# Designing a minibinder against a putative Kribbella acetyltransferase

The site on this putative GNAT family acetyltransferase from Kribbella posed a problem of mixed chemistry. Its strands presented arginine, histidine and threonine side chains, which are costly to take out of water without a polar partner. Beside them lay nonpolar surface, running from a strand leucine across a loop to a helix. A helical binder of 92 residues had to accommodate both.

Target sequence: MDNDDVTVADAPEHHRYEARDASGALMGIATYRRTSDHITFLHTETMPEFQGRGVAGKVARQSLEDARAAGIKVRPACPYYIQYFEKHPEYADLLEGVAS

Starting binder: MSEEQRRLAREVRRALEEALRKLSVEDFILFLFEQLERMKDAGVSADILRRFKERYLPIALRREKPEKYAEAFKAAVLDEFDDFLRKAEAAQ

This is the structural model for those sequences.
Amino acid sequence: MDNDDVTVADAPEHHRYEARDASGALMGIATYRRTSDHITFLHTETMPEFQGRGVAGKVARQSLEDARAAGIKVRPACPYYIQYFEKHPEYADLLEGVAS
Amino acid sequence: MSEEQRRLAREVRRALEEALRKLSVEDFILFLFEQLERMKDAGVSADILRRFKERYLPIALRREKPEKYAEAFKAAVLDEFDDFLRKAEAAQ
């Protein structure tokens, strides 16, 4: 399966970001609660058949770029997002309590 | 509390009890926020919203294995509810 065919999209009706392959198969999710001023990521999951392919990282990147574009702060509650911010300090300005 | 607010609160209580049996922890957390928002929008006091959170959130959090969610997760969820309740109180 070609990793280049991963499409990440916000699905606000399900309170999550979704990663899908070209056939529309769900590869992974990041579940959140969004308010007008912040988004809190509660759960990250990659479907078993798609593990080890960087799906969670693609979801995290897209969701953080969207938060930056929207001018909202991010609260990383799930372990994946906590670690993602540690590994990607370029997003540190999105954390609550950091002057922007 | 008005009769309409009491009716809503009873409806929410029943829905939350059913949701505890059906939903994952994360989906229950989202559903609980949704129900608290409904009650807030109907004019239910922040004190009552806090009582609902205090009754149902710990039950949901106990259902997951501790290693699945770090202390940081629980702290962040509690902070999210505290923030919601603080804003609800200030709006009254």

Nothing was measured in the laboratory, and every structure and outcome here came from computational prediction. Each variant was built on the best design so far, the current lead, and compared with it. All edits refer to the binder.

## Helix 4 and the target's strands

With p.Glu80Leu, predicted affinity fell sharply. In the starting design, Glu80 on binder helix 4 formed salt bridges with target Arg33 and Arg75 and hydrogen bonds with target His38 and Thr40. Leucine could provide neither kind of interaction, and the variant had no reliable placement on the target. Leaving those polar groups without a partner was the likely cost.

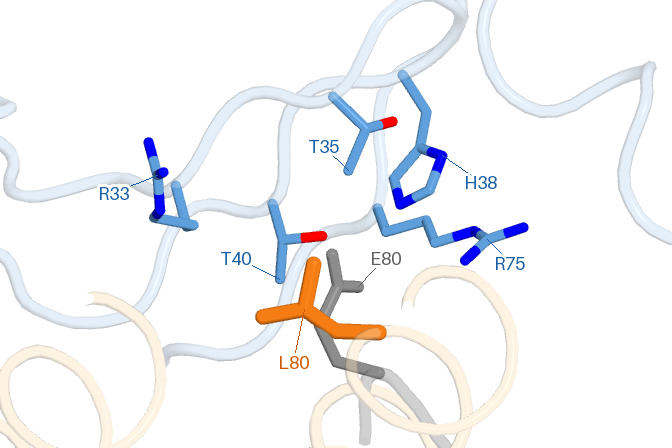
Binder edit p.Glu80Leu, with the old side chain in gray, the new one in orange, and target Arg33, Thr35, His38, Thr40 and Arg75 in blue. Only one of the repeated predictions is pictured each time, with dashes for its possible hydrogen bonds; only those that persist from model to model count as bonds in the text.

The p.Glu80Lys variant came out far behind in the prediction. Lysine replaced the carboxylate that had paired with the target's arginines with a charge that would repel them, and no dependable pose emerged. Together with the leucine result, this suggested that the position needed an acid or hydrogen-bond acceptor, beyond simply being polar.

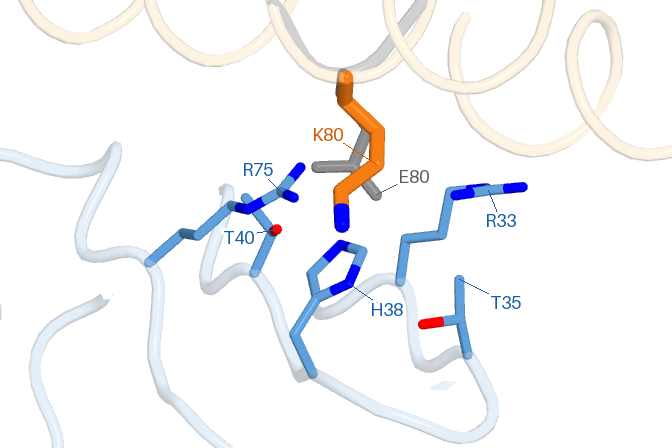
Edit p.Glu80Lys, laid onto the earlier design's pose, with target Arg33, His38, Thr40 and Arg75.

Predicted affinity rose with p.Leu78Tyr, which became the current lead. Position 78 was also on helix 4, but neither leucine nor tyrosine touched the target consistently, so the contacts did not explain the gain. An effect on the binder's own packing was one possibility.

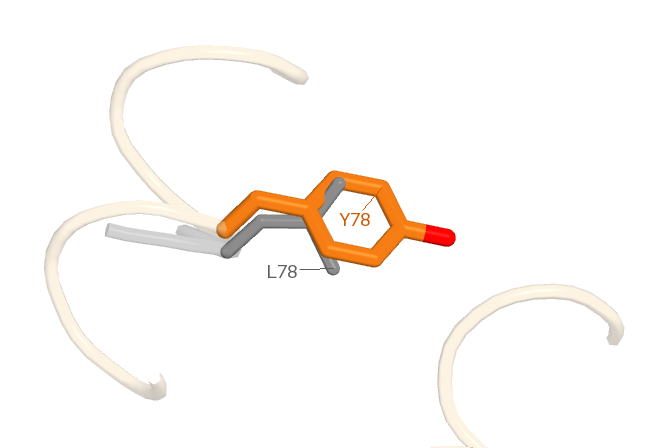
Edit p.Leu78Tyr, with no target residue near enough to be drawn.

Combining p.Glu34Tyr + p.Asp79Glu + p.Glu80Leu brought a large fall in predicted affinity. Binder Glu34, on helix 2, had only grazed target His15, as binder Asp79 had grazed target Arg75, whereas Glu80 had been fully engaged. The complex could no longer be modelled with confidence. Leu80 had done similar damage alone, so little could be learned about its companions except that they did not rescue it.

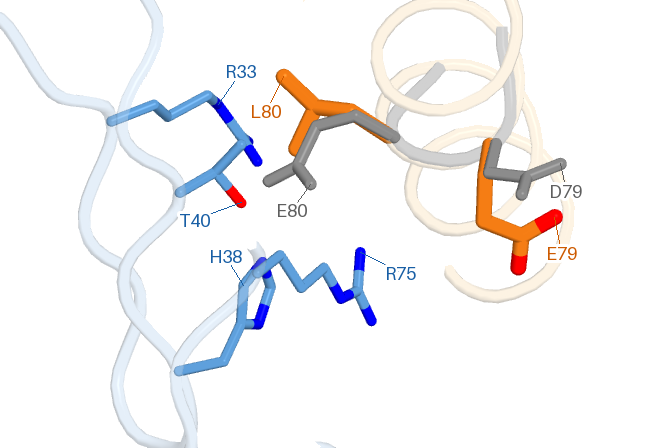
Edits p.Glu80Leu + p.Asp79Glu, laid onto the earlier design's pose, with target Arg33, His38, Thr40 and Arg75.

## The binder's loop and the length of helix 4

The variant p.Tyr69Phe + p.Ala76Thr + p.Phe84Leu came out behind in the prediction. Tyr69, in the binder loop before helix 4, had rested against Pro79 and Ile82 of the target's helix and hydrogen-bonded to its Glu86. Phenylalanine, lacking the hydroxyl, kept no consistent contact. Binder Thr76 still met target Ala77, and binder Leu84 was as marginal to target Arg33 as phenylalanine had been. The loop's disengagement was a plausible cause, though no edit was isolated.

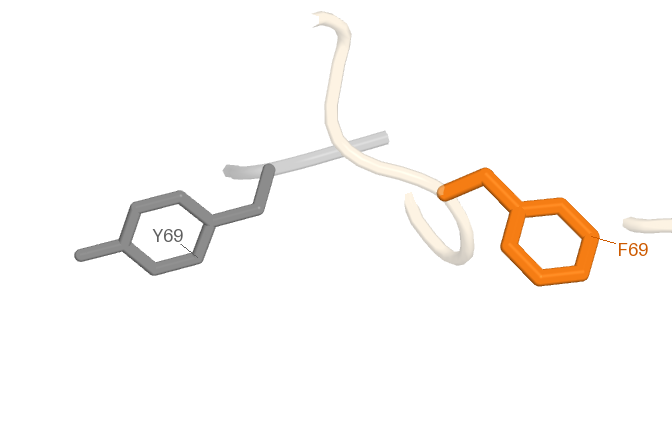
Edit p.Tyr69Phe, with the old binder laid onto the new pose and no target residue near enough to be drawn.

Reversing a charge with p.Lys87Glu lowered predicted affinity. Lys87, toward the end of helix 4, had formed a salt bridge with target Asp37, and glutamate put a like charge there instead. Binder Asp83 also came close to target Glu96. Packing shifted too: binder Leu30 and Phe73 lost target Arg33 and Leu42, respectively, while binder Tyr69 and Ala76 gained target Gln83 and Arg75. Exchanging attraction for repulsion was the simplest explanation.

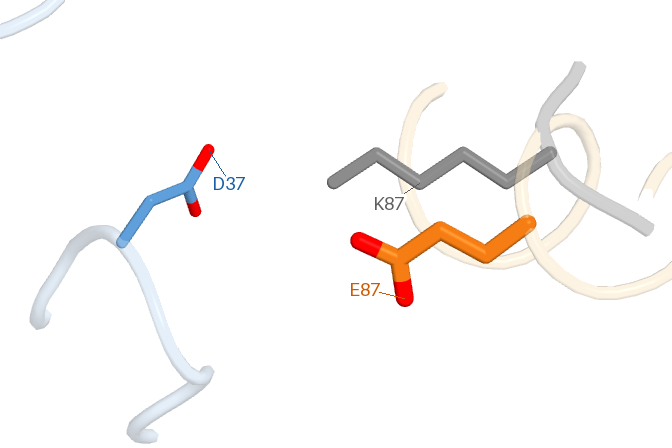
Edit p.Lys87Glu beside target Asp37.

For p.Tyr69Val + p.Phe73Gly + p.Phe84Met, predicted affinity fell steeply. Binder Phe73 had covered target Leu42 and Ala77, while Tyr69 had reached the target's helix and Phe84 had only brushed target Arg33. With all these rings gone, no trustworthy pose remained. Lost nonpolar coverage and a helix loosened by glycine could both have contributed, but the edits could not be separated.

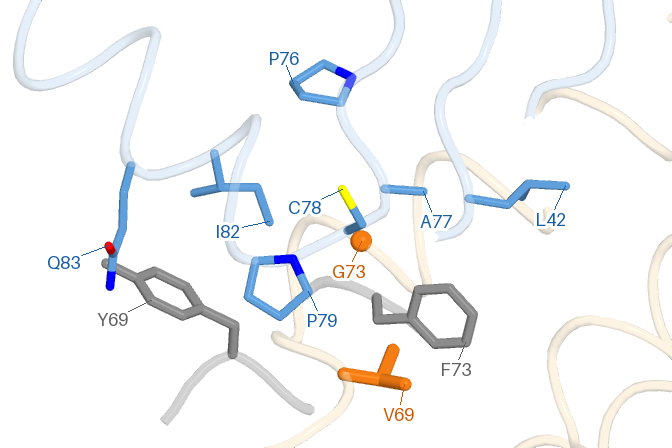
Edits p.Phe73Gly + p.Tyr69Val, with target Leu42, Ala77, Pro79, Ile82 and Gln83.

The p.Ala76Ile variant came out ahead in the prediction and became the current lead, retaining Tyr78. Isoleucine lay against target Ala77, as alanine had. Binder Tyr69 gained contact with target Gln83, and Glu80 lost its packing against target Thr40 while keeping the hydrogen bond. The larger nonpolar side chain probably filled the space beside the target's loop more fully.

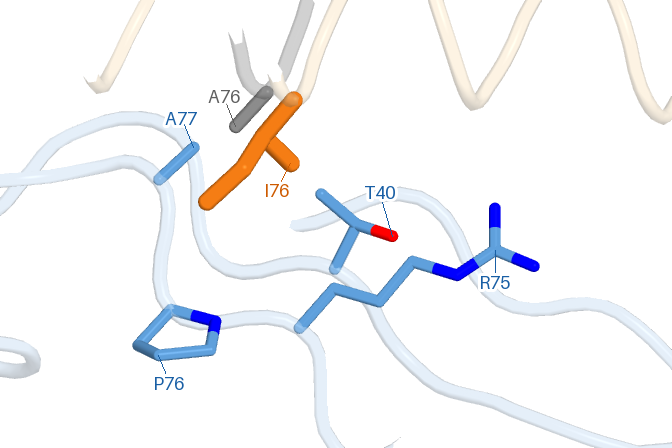
Edit p.Ala76Ile, with target Thr40, Arg75, Pro76 and Ala77.

After p.Phe84Lys, predicted affinity fell heavily. Binder Phe84 had made only glancing contact with target Arg33, yet the variant could not be placed reliably. That contact alone did not explain so large a loss. The ring may have supported the binder's fold, or the added positive charge may have been unwelcome near the arginine.

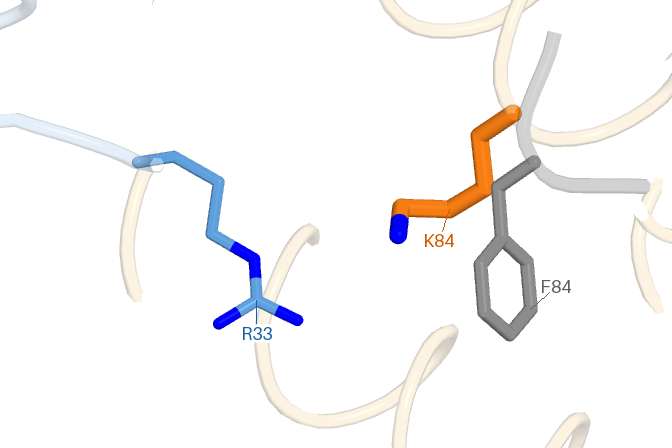
Edit p.Phe84Lys beside target Arg33.

The prediction put p.Phe73Leu behind the current lead. Leucine kept target Ala77 and reached target Cys78, Pro79 and Ile82, but gave up target Leu42, which binder Ile29 now touched. Binder Tyr69 also engaged target Glu86. These new contacts did not compensate, suggesting that the phenyl ring fitted between Leu42 and Ala77 better than a branched chain.

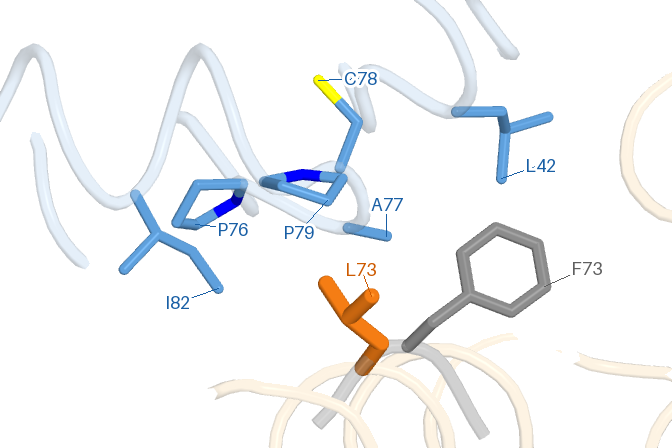
Edit p.Phe73Leu, with target Leu42, Ala77, Cys78, Pro79 and Ile82.

## Helices 1 to 3

Predicted affinity rose with p.Val12Ala + p.Glu26Pro + p.Glu54Asp, and all three edits were carried into the current lead. Binder positions 12 and 54, on helices 1 and 3, made no consistent target contact before or after. At position 26, proline sat against target Leu42 and His43, as glutamate had. Proline is often well tolerated in a helix's first turn, as here in helix 2, and offered an uncharged surface to the leucine. That might have helped, but the gain belonged to the combination.

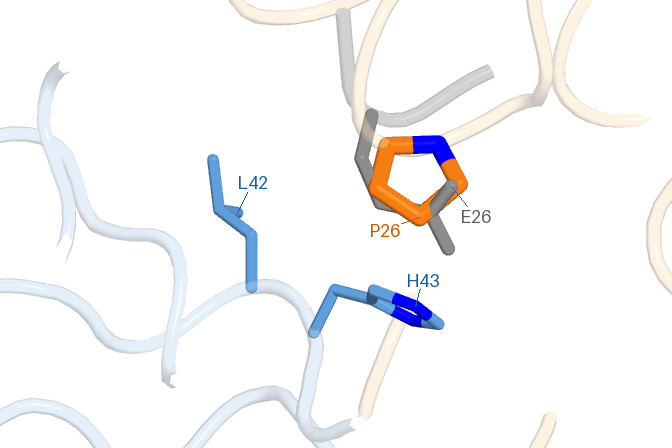
Edit p.Glu26Pro, with target Leu42 and His43.

## Helices 2 and 4 and the adjoining loop

The p.Glu80Arg variant finished far behind in the prediction. Glutamate's salt bridges to target Arg33 and Arg75 and its hydrogen bonds to target His38 and Thr40 gave way to an uncertain pose. Arginine is a strong hydrogen-bond donor, but like lysine it presumably brought the wrong charge to this basic pocket.

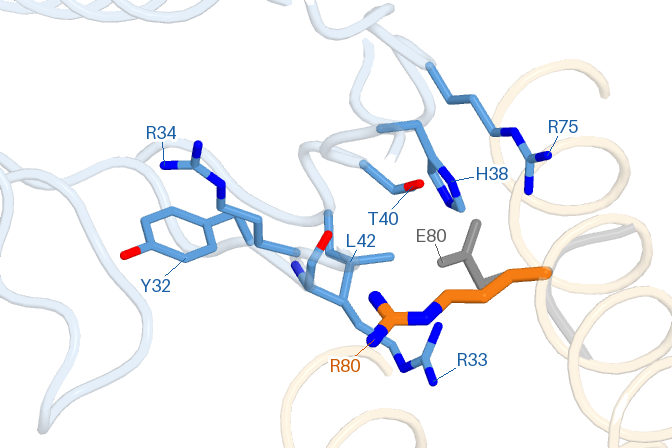
Edit p.Glu80Arg, laid onto the earlier design's pose, with target Arg33, His38, Thr40 and Arg75.

A large fall in predicted affinity followed p.Phe33Met + p.Glu37Arg + p.Glu80Ala. In the current lead, binder Phe33 lay against target Arg33, and binder Glu37 and Glu80 both formed salt bridges with it. The variant removed the ring and both acids, added a positive charge, and had no convincing pose. This fitted the arginine's apparent need for an acidic partner without showing each edit's share.

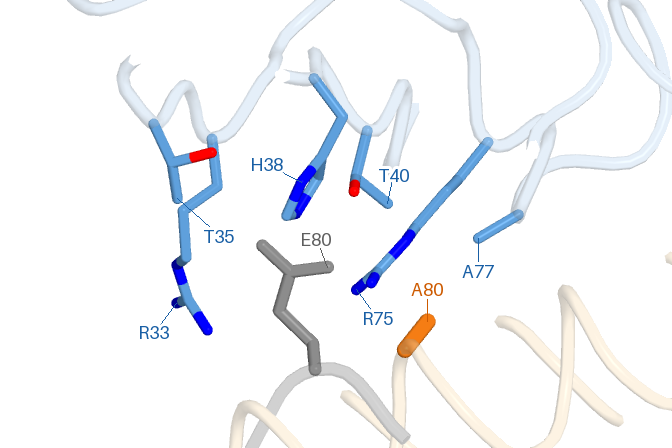
Edit p.Glu80Ala, with target Arg33, His38, Thr40 and Arg75.

With p.Phe73Tyr, the design came out behind in the prediction. Tyrosine preserved the contacts with target Leu42 and Ala77, added target Cys78, and hydrogen-bonded to the backbone of Leu42. The contacts alone did not account for the loss. Burying the hydroxyl may have cost more than its bond returned, which would agree with the leucine result in suggesting a close fit for phenylalanine.

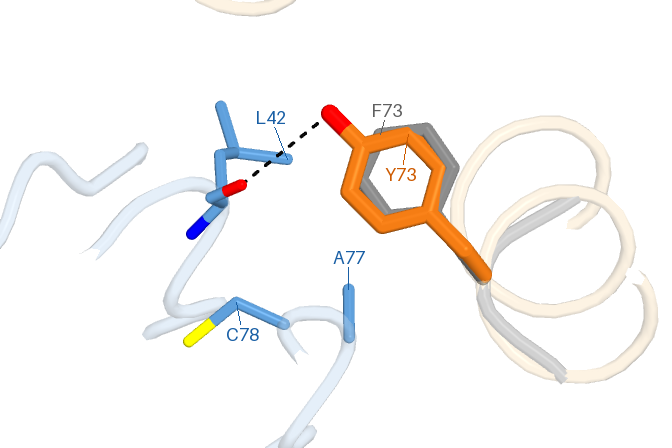
Edit p.Phe73Tyr, with target Leu42, Ala77 and Cys78.

Predicted affinity fell substantially for p.Pro26Glu + p.Glu37Ala + p.Glu80Gln. Binder Glu26 kept the contacts with target Leu42 and His43, while Ala37 lost the salt bridge to target Arg33. Gln80 hydrogen-bonded to target Arg33, His38 and Thr40 but could form no salt bridges. Binder Asp79 took over from Asp83 as a partner of target Arg75, and binder Leu30 gained target His15. Since hydrogen bonding survived, the missing negative charges were a likely cause, although proline's removal could also have contributed.

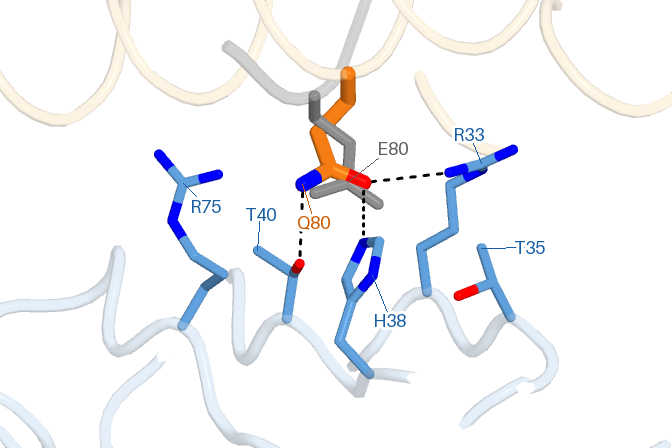
Edit p.Glu80Gln, with target Arg33, His38, Thr40 and Arg75.

The combination p.Pro26Ser + p.Tyr69Phe + p.Glu80Arg came out far behind in the prediction. It altered the binder's contact with target Leu42 and His43, removed the hydroxyl that bonded to target Glu86, and reversed the charge facing the target's arginines. No reliable pose was found. Arg80 alone had already produced such a loss, so the other edits could not be judged.

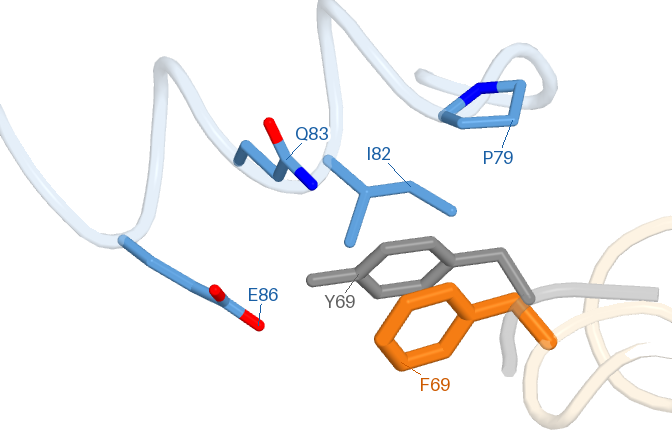
Edit p.Tyr69Phe, laid onto the earlier design's pose, with target Pro79, Ile82, Gln83 and Glu86.

## The whole interface

The best design carried p.Val12Ala + p.Glu26Pro + p.Glu54Asp + p.Ala76Ile + p.Leu78Tyr. It came out far ahead of the start in the prediction, with a confidently modelled interface.

Final binder: MSEEQRRLAREARRALEEALRKLSVPDFILFLFEQLERMKDAGVSADILRRFKDRYLPIALRREKPEKYAEAFKAIVYDEFDDFLRKAEAAQ

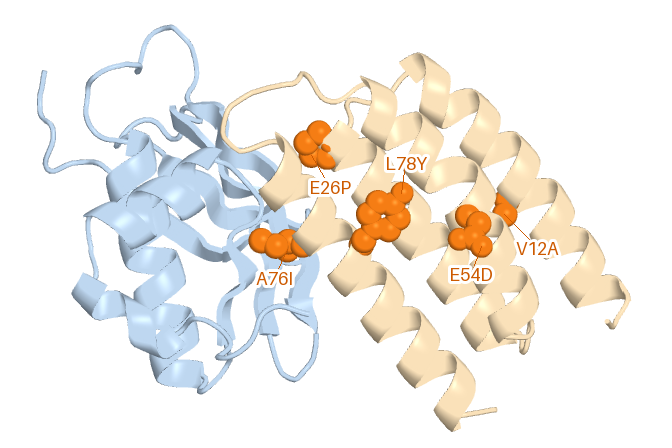
The final complex, with the target in pale blue, the binder in pale orange, and side chains that differ from the start as orange spheres.

Above all, the predictions favored glutamate at binder position 80, pairing with target Arg33 and Arg75 and hydrogen-bonding to His38 and Thr40. Every variant that replaced it fared far worse. Binder Glu37 and Asp83 supplied further acids to those arginines, though neither was tested alone, while target Asp37 was better served by lysine than glutamate at binder position 87.

On the nonpolar surface, the predictions favored phenylalanine at binder position 73, over target Leu42 and Ala77, and isoleucine at 76, against target Ala77 and Arg75. Binder Pro26, Leu30 and Phe33 covered the target's strands, and Tyr69 combined packing on the target's helix with a hydrogen bond to its Glu86, although their individual contributions were not isolated. Binder Tyr78 and Phe84 were worth keeping despite having little or no target contact.

The changes to avoid were a neutral or positive residue at binder position 80, an acid at 87, lysine at 84, and leucine or tyrosine at 73. As that last position showed, extra contacts did not by themselves raise predicted affinity.